Client: The target is S-formylglutathione hydrolase frmB from Bacillota: MALNHITFYSKLMEMEMGIDVIIPENKWGYSLAERPKDYKYPVLWLLCGGGFDYTDWQRYTAIELYAAQAGIAVVMPSAYYSGYMDTIHGDYKYFSVITDEISKLAVKLFPLSEKREDNFVAGFSMGGYGAFKWAMHNPEKFRCCGVFSGPIGIVPHEPVHYKENEIGLREDENEPCPEGFKTMIAAFGSAKDRRNTQDDNFYMIEQHLKKHTDLPEFYISTGQEDAIAFDNYNQAEWMHRAGLEFIDIRDHGRHNWEYCDKKVKEFLEWIPLKNVFKMEEA

The starting minibinder is: MRTAAEMEERMNRLLEKKRERPSLFVAFQLVDLAEEIFGSGDEALGAKFLRNVAAVQDEAARRAAQ

Here is the predicted structure of the unmutated complex.
């Protein structure tokens, strides 16, 4: 197993950024020296939750073990509290960095497949929102998308006017900024600025269904003990009525890394991995 | 660092806001509080939290069905 910790200068962000990359090389079916020269790994692009960075999937889950068992490379970027958005204020292009700059960097540094059938995206919480958004932005890139306790509808599709001391995206920037997560909310502008854009996942679902886009297969899971379960299940009902096809998991669990450890393992068992190199089965 | 009483008071405030209307971001504040409660090891408060969240979510589901 090769765990690679990479610090690079992001031109889009004008700062140093980190990523972790897992290359599943070891006793689970092959050695590095026996890999065909032109072999390229299938890839899981794995997005962290809000307030986390590129280290947290490996710190809080057994993702390295699961990647080795599946024979899949894993790319884990940082997004902190960015919401996987390009900010309107402060010019922090987190979505663009991950979807363009980091995705290209990883392919240049490692022998990663660029075939749709070999590419998967998934994420926890805010990273679930980000993973779904990336799958809707580049449906041709991904075979499957996993959303683990992810608030797909964090950008409200209908106007919402928050009361004092409530947290949420304001409808208009001229409204008082809600308490809690104030810096993050201010950086995102307003809900009306995001509505009917690529940040509005319900809008993107409607556009793709209207165009009959060949979408990735979706694996969407929220635990029943999660405080966002009602919101997520209500959104899932809307998505079913809109005609989006997806696996809808409503099992037991809270909004935590323990649930996501279970879900990333189940996701890796569910995805159709067809191009995995294995020596010992020959 | 919150005491058990302070965590319970915050739970009650957040649940009251969620009863008044759906709010995904209030739900995220409850998520953060849940991790604080369960991280504290207070099993009784953890069980109470889960029961109270379930009750609020059931009420919201019944209203949505009307």
């Amino acid at each position: 197993m090769a765990l690679n910790h990479i610090t690079f200068y992001s031109k889009l962000m004008e700062m140093e950024m980190g990523i972790d990359v897992i290359i599943p090389e070891n006793k689970w079916g092959y050695s590095l020296a026996e890999r065909p020269k032109d072999y390229k790994y299938p890839v899981l692009w794995l997005l962290c939750g809000g307030g986390f960075d590129y280290t947290d999937w490996q710190r809080y889950t057994a993702i390295e073990l699961y990647a080795a068992q599946a024979g899949i490379a894993v790319v884990m970027p940082s997004a902190y509290y960015s919401g996987y958005m390009d900010t309107i204020h402060g010019d922090y292009k987190y979505f663009s960095v991950i979807t363009d700059e980091i995705s290209k960097l990883a392919v240049k540094l490692f022998p990663l497949s660029e075939k749709r059938e070999d590419n998967f995206v998934a994420g926890f919480s805010m990273g679930g929102y980000g993973a779904f958004k990336w799958a809707m932005h580049n449906p041709e890139k991904f075979r499957c998308c996993g959303v683990f306790s992810g608030p797909i509808g964090i950008v409200p599709h209908e106007p919402v006017h928050y009361k004092e001391n409530e947290i949420g995206l304001r409808e208009d920037e001229n409204e008082p900024c809600p308490e809690g997560f104030k810096t993050m909310i201010a950086a995102f502008g307003s809900a009306k600025d995001r509505r009917n854009t690529q940040d509005d996942n319900f809008y993107m679902i409607e556009q793709h269904l209207k165009k009959h886009t060949d979408l990735p297969e979706f694996y969407i899971s929220t635990g029943q003990e999660d405080a966002i379960a009602f919101d997520n299940y209500n959104q899932a009902e809307w998505m079913h009525r809109a005609g989006l096809e997806f696996i809808d998991i409503r099992d037991h669990g809270r909004h935590n890394w323990e649930y996501c450890d279970k879900k990333v393992k189940e996701f890796l068992e569910w995805i159709p991995l067809k191009n995995v190199f294995k020596m010992e089965e020959a | 660092m919150r005491t058990a009483a302070e965590m319970e008071e915050r739970m009650n405030r957040l649940l009251e806001k969620k009863r008044e209307r759906p709010s995904l971001f209030v739900a995220f504040q409850l998520v953060d509080l849940a991790e604080e409660i369960f991280g504290s090891g207070d099993e009784a408060l953890g069980a109470k939290f889960l029961r109270n969240v379930a009750a609020v979510q059931d009420e919201a589901a019944r209203r949505a069905a009307q």

Consultant: All structures and binding effects here are computed estimates, untested by experiment.

Client: The first candidate is Ala27Ile, in the binder's second helix, where alanine touches target Ile228. Is it predicted to weaken or strengthen the association?

Consultant: Neither, so the start remains the running best. Isoleucine meets the same Ile228, and its extra bulk apparently adds little.

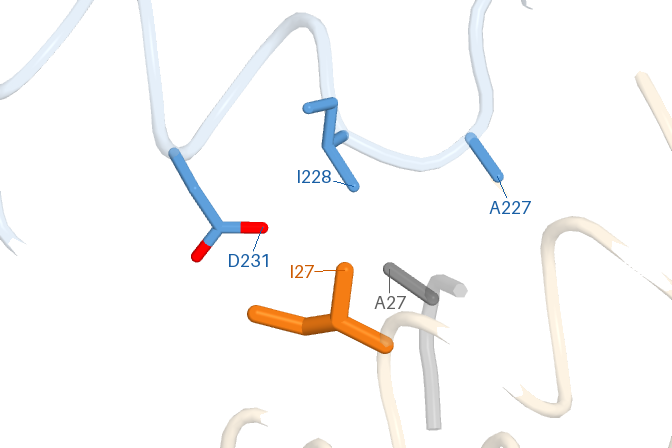
Ala27Ile, with the old side chain gray, the new one orange, and target Ala227, Ile228 and Asp231 blue. Only one of the repeated predictions is pictured each time, with dashes for its possible hydrogen bonds; some don't hold up in repeat predictions, and the text doesn't count them.

Client: Val31, on the same helix, rests against target His255. Val31Leu would impair predicted recognition. True?

Consultant: True, so valine stays. The variant has no reliable modeled placement, so its contacts are unknown, but leucine may be too long here.

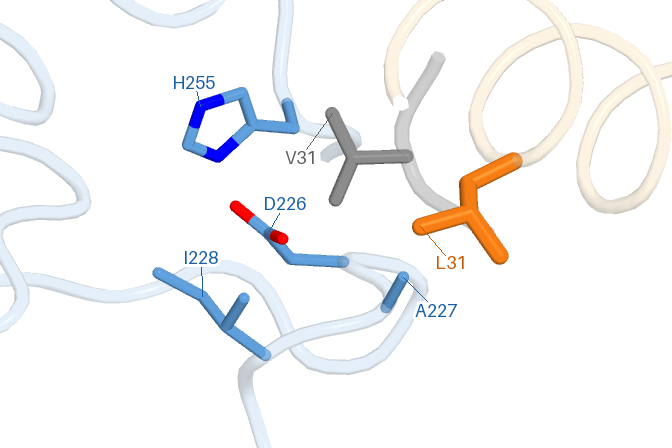
Val31Leu beside target Ala227, Ile228 and His255.

Client: Leu24, also in helix two, nestles against target Pro151, Ile228 and Asp231. Is the design expected to bind worse after Leu24Gln?

Consultant: Yes, it is expected to bind worse, and leucine stays. No trustworthy pose emerges, though a polar amide plausibly suits the greasy proline and isoleucine poorly.

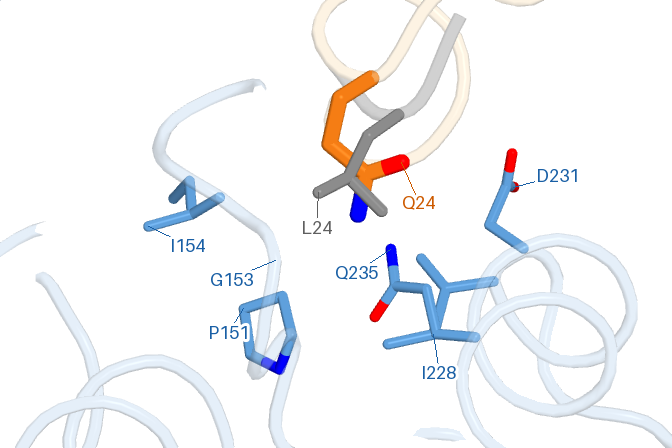
Leu24Gln, overlaid on the earlier design's pose, near target Pro151, Ile228 and Asp231.

Client: Arg21, in a binder loop, forms a salt bridge with target Glu166, touches Tyr162 and hydrogen-bonds to the His161 backbone. How does Arg21Pro compare with the running best in predicted affinity?

Consultant: It falls short and is dropped. Its placement is uncertain, but proline lacks arginine's charge and hydrogen-bond donors, and may also distort the loop.

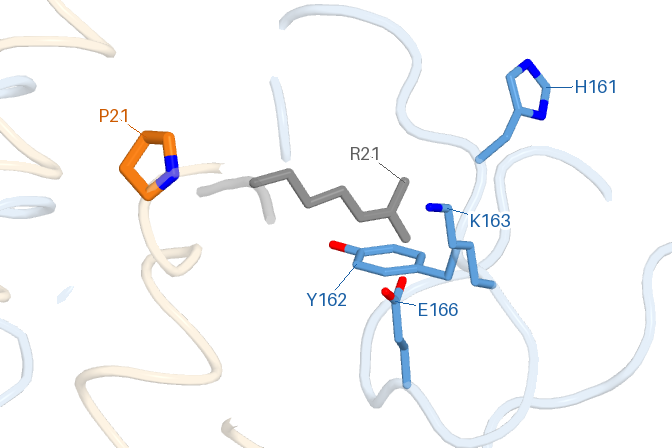
Arg21Pro, overlaid on the earlier design's pose, near target His161, Tyr162 and Glu166.

Client: Leu50, in the binder's third helix, lies against target Glu225. Does Leu50Asp make the modeled binder less sticky?

Consultant: No, it is predicted to be about equally sticky, and leucine stays. Aspartate pairs with target Arg254, and binder Gln57 gains a hydrogen bond to the backbone of target Ala229. The cost of stripping water from a charge may offset those gains.

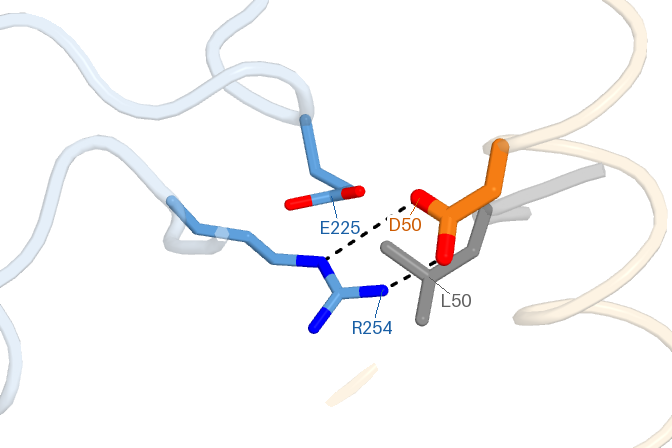
Leu50Asp with target Glu225 and Arg254.

Client: Val53, on that same helix, only grazes target Ala227. Tell me whether Val53Leu leaves predicted binding better or worse.

Consultant: Far better, and it becomes the running best. Leucine settles against Ala227, probably filling a gap that valine cannot span. In the binder's first helix, Arg10 and Arg13 also gain salt bridges to target Glu175, which binder Leu14 now touches, so the benefit may extend beyond the swap itself.

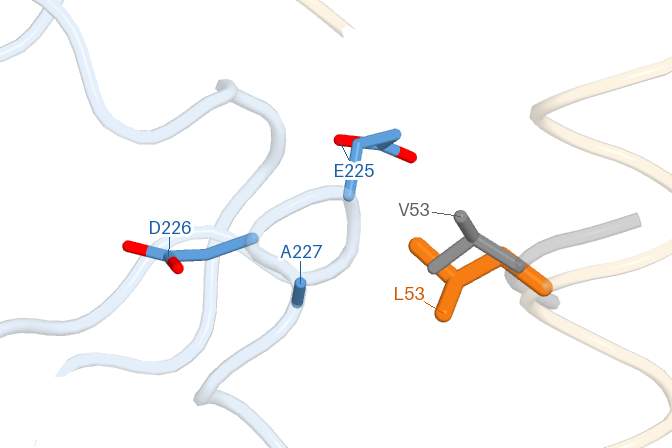
Val53Leu beside target Glu225, Asp226 and Ala227.

Client: With Leu53 in place, binder Ala27 still touches target Ile228. Does Ala27His weaken or strengthen the computed association?

Consultant: It weakens it, so alanine stays. Histidine contacts and hydrogen-bonds to target Asp231 but gives up Ile228. Since isoleucine is tolerated, losing that nonpolar contact seems a likelier cause than size alone.

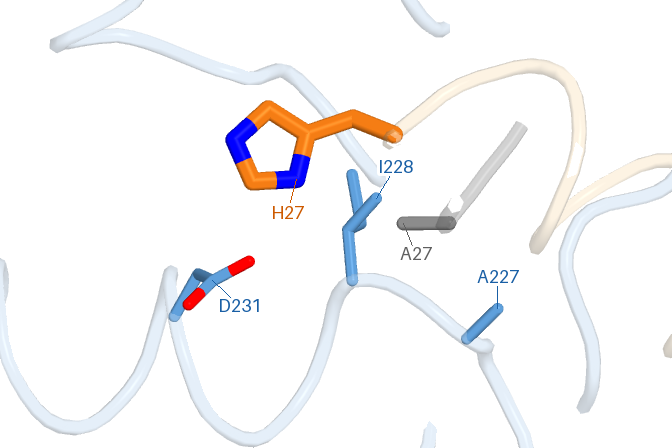
Ala27His near target Ala227, Ile228 and Asp231.

Client: Binder Val31 now sits against target Ala227 and His255. Val31Tyr would impair predicted recognition. True?

Consultant: True, and severely, so valine stays. Tyrosine keeps His255 but loses Ala227. Binder Phe25 loses target Phe181 and binder Phe28 loses His255, although binder Pro22 picks up target Phe230. Together with the leucine result, this suggests a site with little spare room.

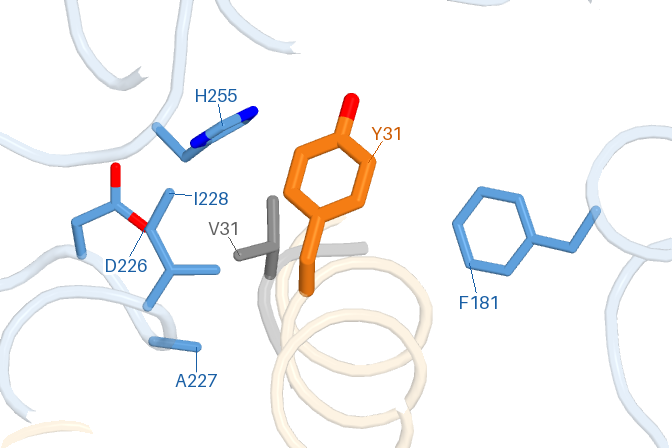
Val31Tyr among target Phe181, Ala227 and His255.

Client: Glu35, in the binder's second helix, forms a salt bridge with target Arg254. Is the design expected to bind worse after Glu35His?

Consultant: No, it is expected to bind better, making it the running best. Histidine trades the salt bridge for a hydrogen bond to the backbone of target His255. Binder Pro22 reaches target Phe230, and binder Gln57 adds hydrogen bonds to the target backbone at Asp226 and Ala229. The binder may be seating more snugly overall.

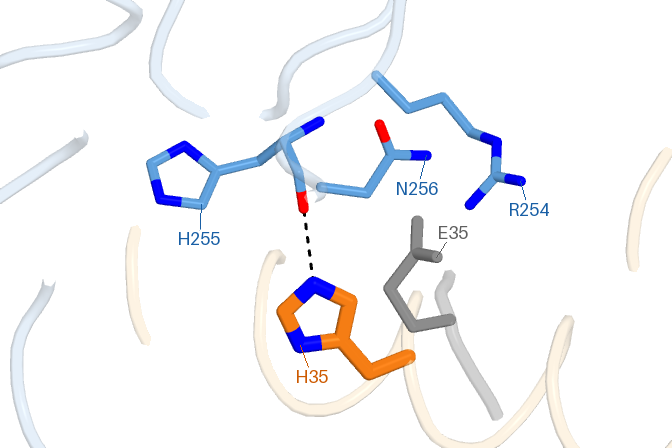
Glu35His with target Arg254, His255 and Asn256.

Client: Its neighbor Ala34 has no consistent contact with the target. How does adding Ala34Asp compare with the running best in predicted affinity?

Consultant: It outperforms it and is carried forward with Leu53 and His35. Aspartate forms a salt bridge with target Arg254, probably supplying the charge partner that left with Glu35, from a previously idle position.

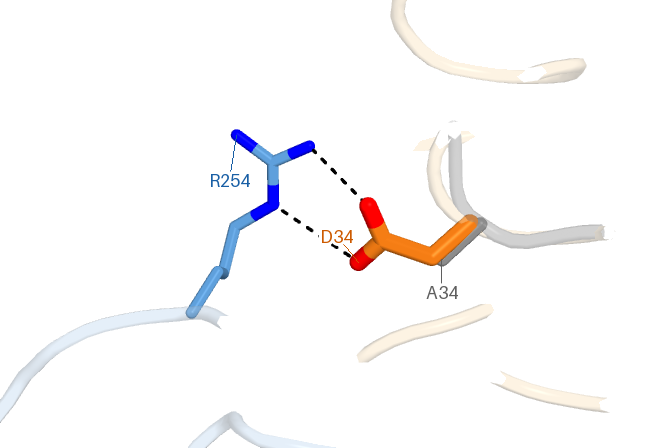
Ala34Asp beside target Arg254.

Client: Lys17, in the binder's first helix, now pairs with the charge of target Asp172. Does Lys17Arg make the modeled binder less sticky?

Consultant: No, predicted stickiness is about equal, and lysine stays. Arginine holds no lasting contact, which suggests this salt bridge contributes little.

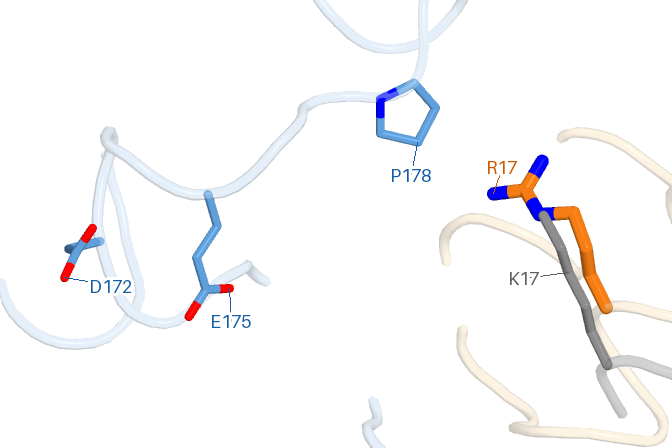
Lys17Arg near target Asp172, Glu175 and Pro178.

Client: Binder Asp34 has its salt bridge to target Arg254. Tell me whether Asp34Glu leaves predicted binding better or worse.

Consultant: Worse, so aspartate stays. The bridge survives, binder Lys17 gains contacts with target Asn165 and Ile167, and binder Arg21 touches target Tyr162. However, binder Gln57 loses its hydrogen bond to target Ala229. The contacts don't clearly explain the result; the longer, more flexible acid may fit less well.

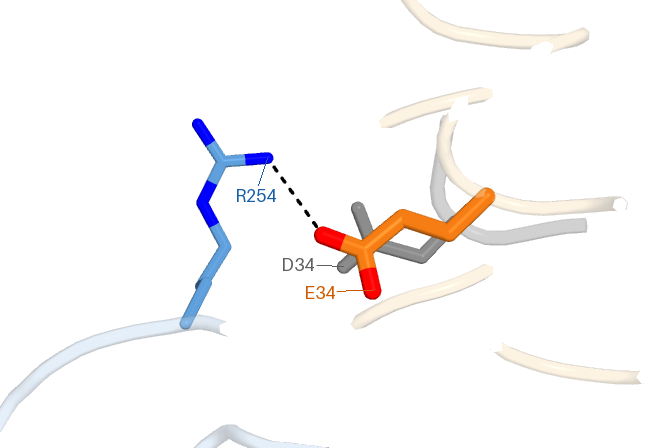
Asp34Glu beside target Arg254.

Client: Asp34Leu replaces that same bridging aspartate. Does it weaken or strengthen the computed association?

Consultant: It weakens it greatly and is dropped. Leucine only brushes target Arg254. It removes the charge pairing and puts a bulky hydrocarbon beside a charged group, which probably compounds the loss.

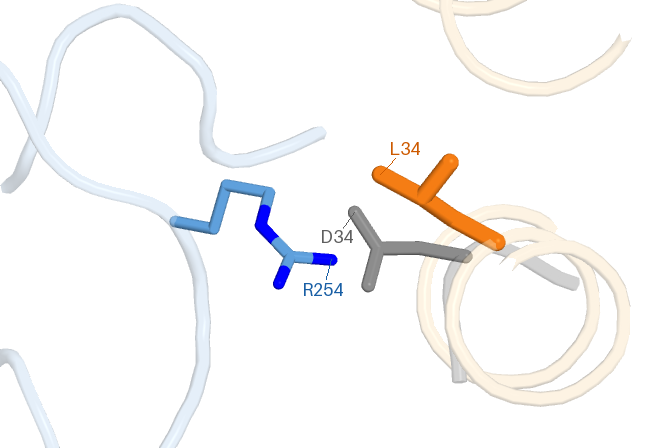
Asp34Leu beside target Arg254.

Client: Phe38, a turn further along the binder helix, leans on target Arg254. Phe38Asp would impair predicted recognition. True?

Consultant: True, so phenylalanine stays. Aspartate keeps the contact and even adds a salt bridge. With Asp34 already pairing with that arginine, a broad aromatic face may be worth more than a second acid.

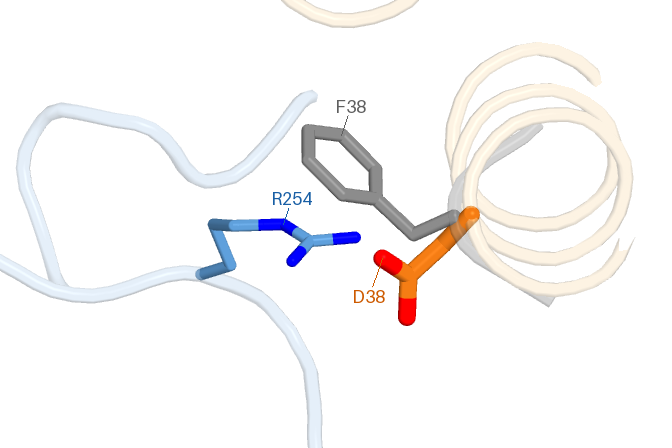
Phe38Asp with target Arg254.

Client: Binder Leu24 now contacts target Pro151, Ile154, Ile228 and Asp231. Is the design expected to bind worse after Leu24Met?

Consultant: No, it is expected to bind about the same, and leucine stays. Methionine keeps those partners, while binder Arg10 and Gln29 gain contacts with target Pro176. Unlike glutamine, methionine preserves the nonpolar character this patch seems to prefer.

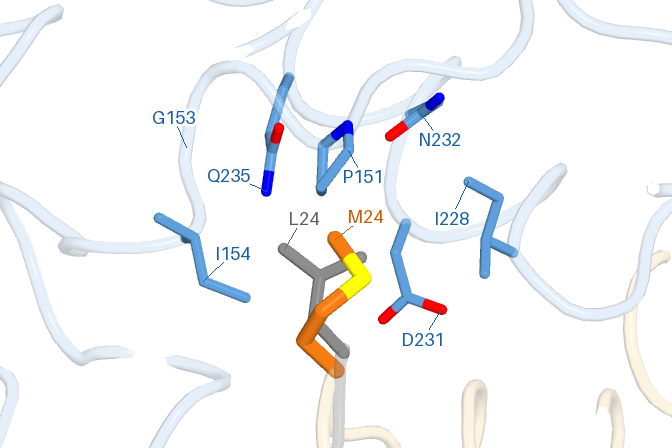
Leu24Met among target Pro151, Ile154, Ile228 and Asp231.

Client: Which candidate is best overall?

Consultant: Ala34Asp+Glu35His+Val53Leu, which has a confidently modeled interface and is predicted to bind far better than the start. Its sequence is: MRTAAEMEERMNRLLEKKRERPSLFVAFQLVDLDHEIFGSGDEALGAKFLRNLAAVQDEAARRAAQ

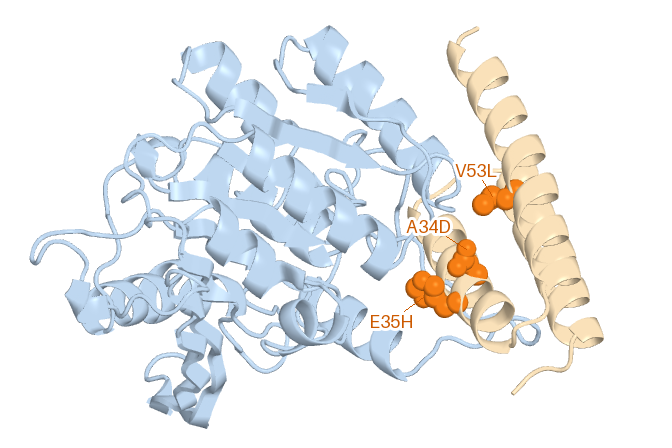
The final complex, with the target pale blue, the binder pale orange, and the side chains of Ala34Asp+Glu35His+Val53Leu as orange spheres.

Client: What does this target want from a binder?

Consultant: The predictions favor a closely fitted nonpolar face against target Pro151, Ile154, Ala227, Ile228 and His255. On the binder, that means leucine or methionine at 24, alanine or isoleucine at 27, compact valine at 31, and leucine at 53, the swap with the largest predicted gain. Around target Arg254 and His255, they favor a short acid at binder position 34, histidine at 35 and phenylalanine at 38.

Binder Phe25 and Phe28 against target Phe181, Gln57 along the target backbone near Phe230, and Arg10 and Arg13 beside target Glu175 also carry the modeled interface, though no swap tests them.

The predictions disfavor proline at 21, polar replacements at 24 or 27, larger side chains at 31, glutamate or leucine at 34, and aspartate at 38. They also suggest that a new hydrogen bond or salt bridge may not repay the loss of a well-fitted nonpolar side chain.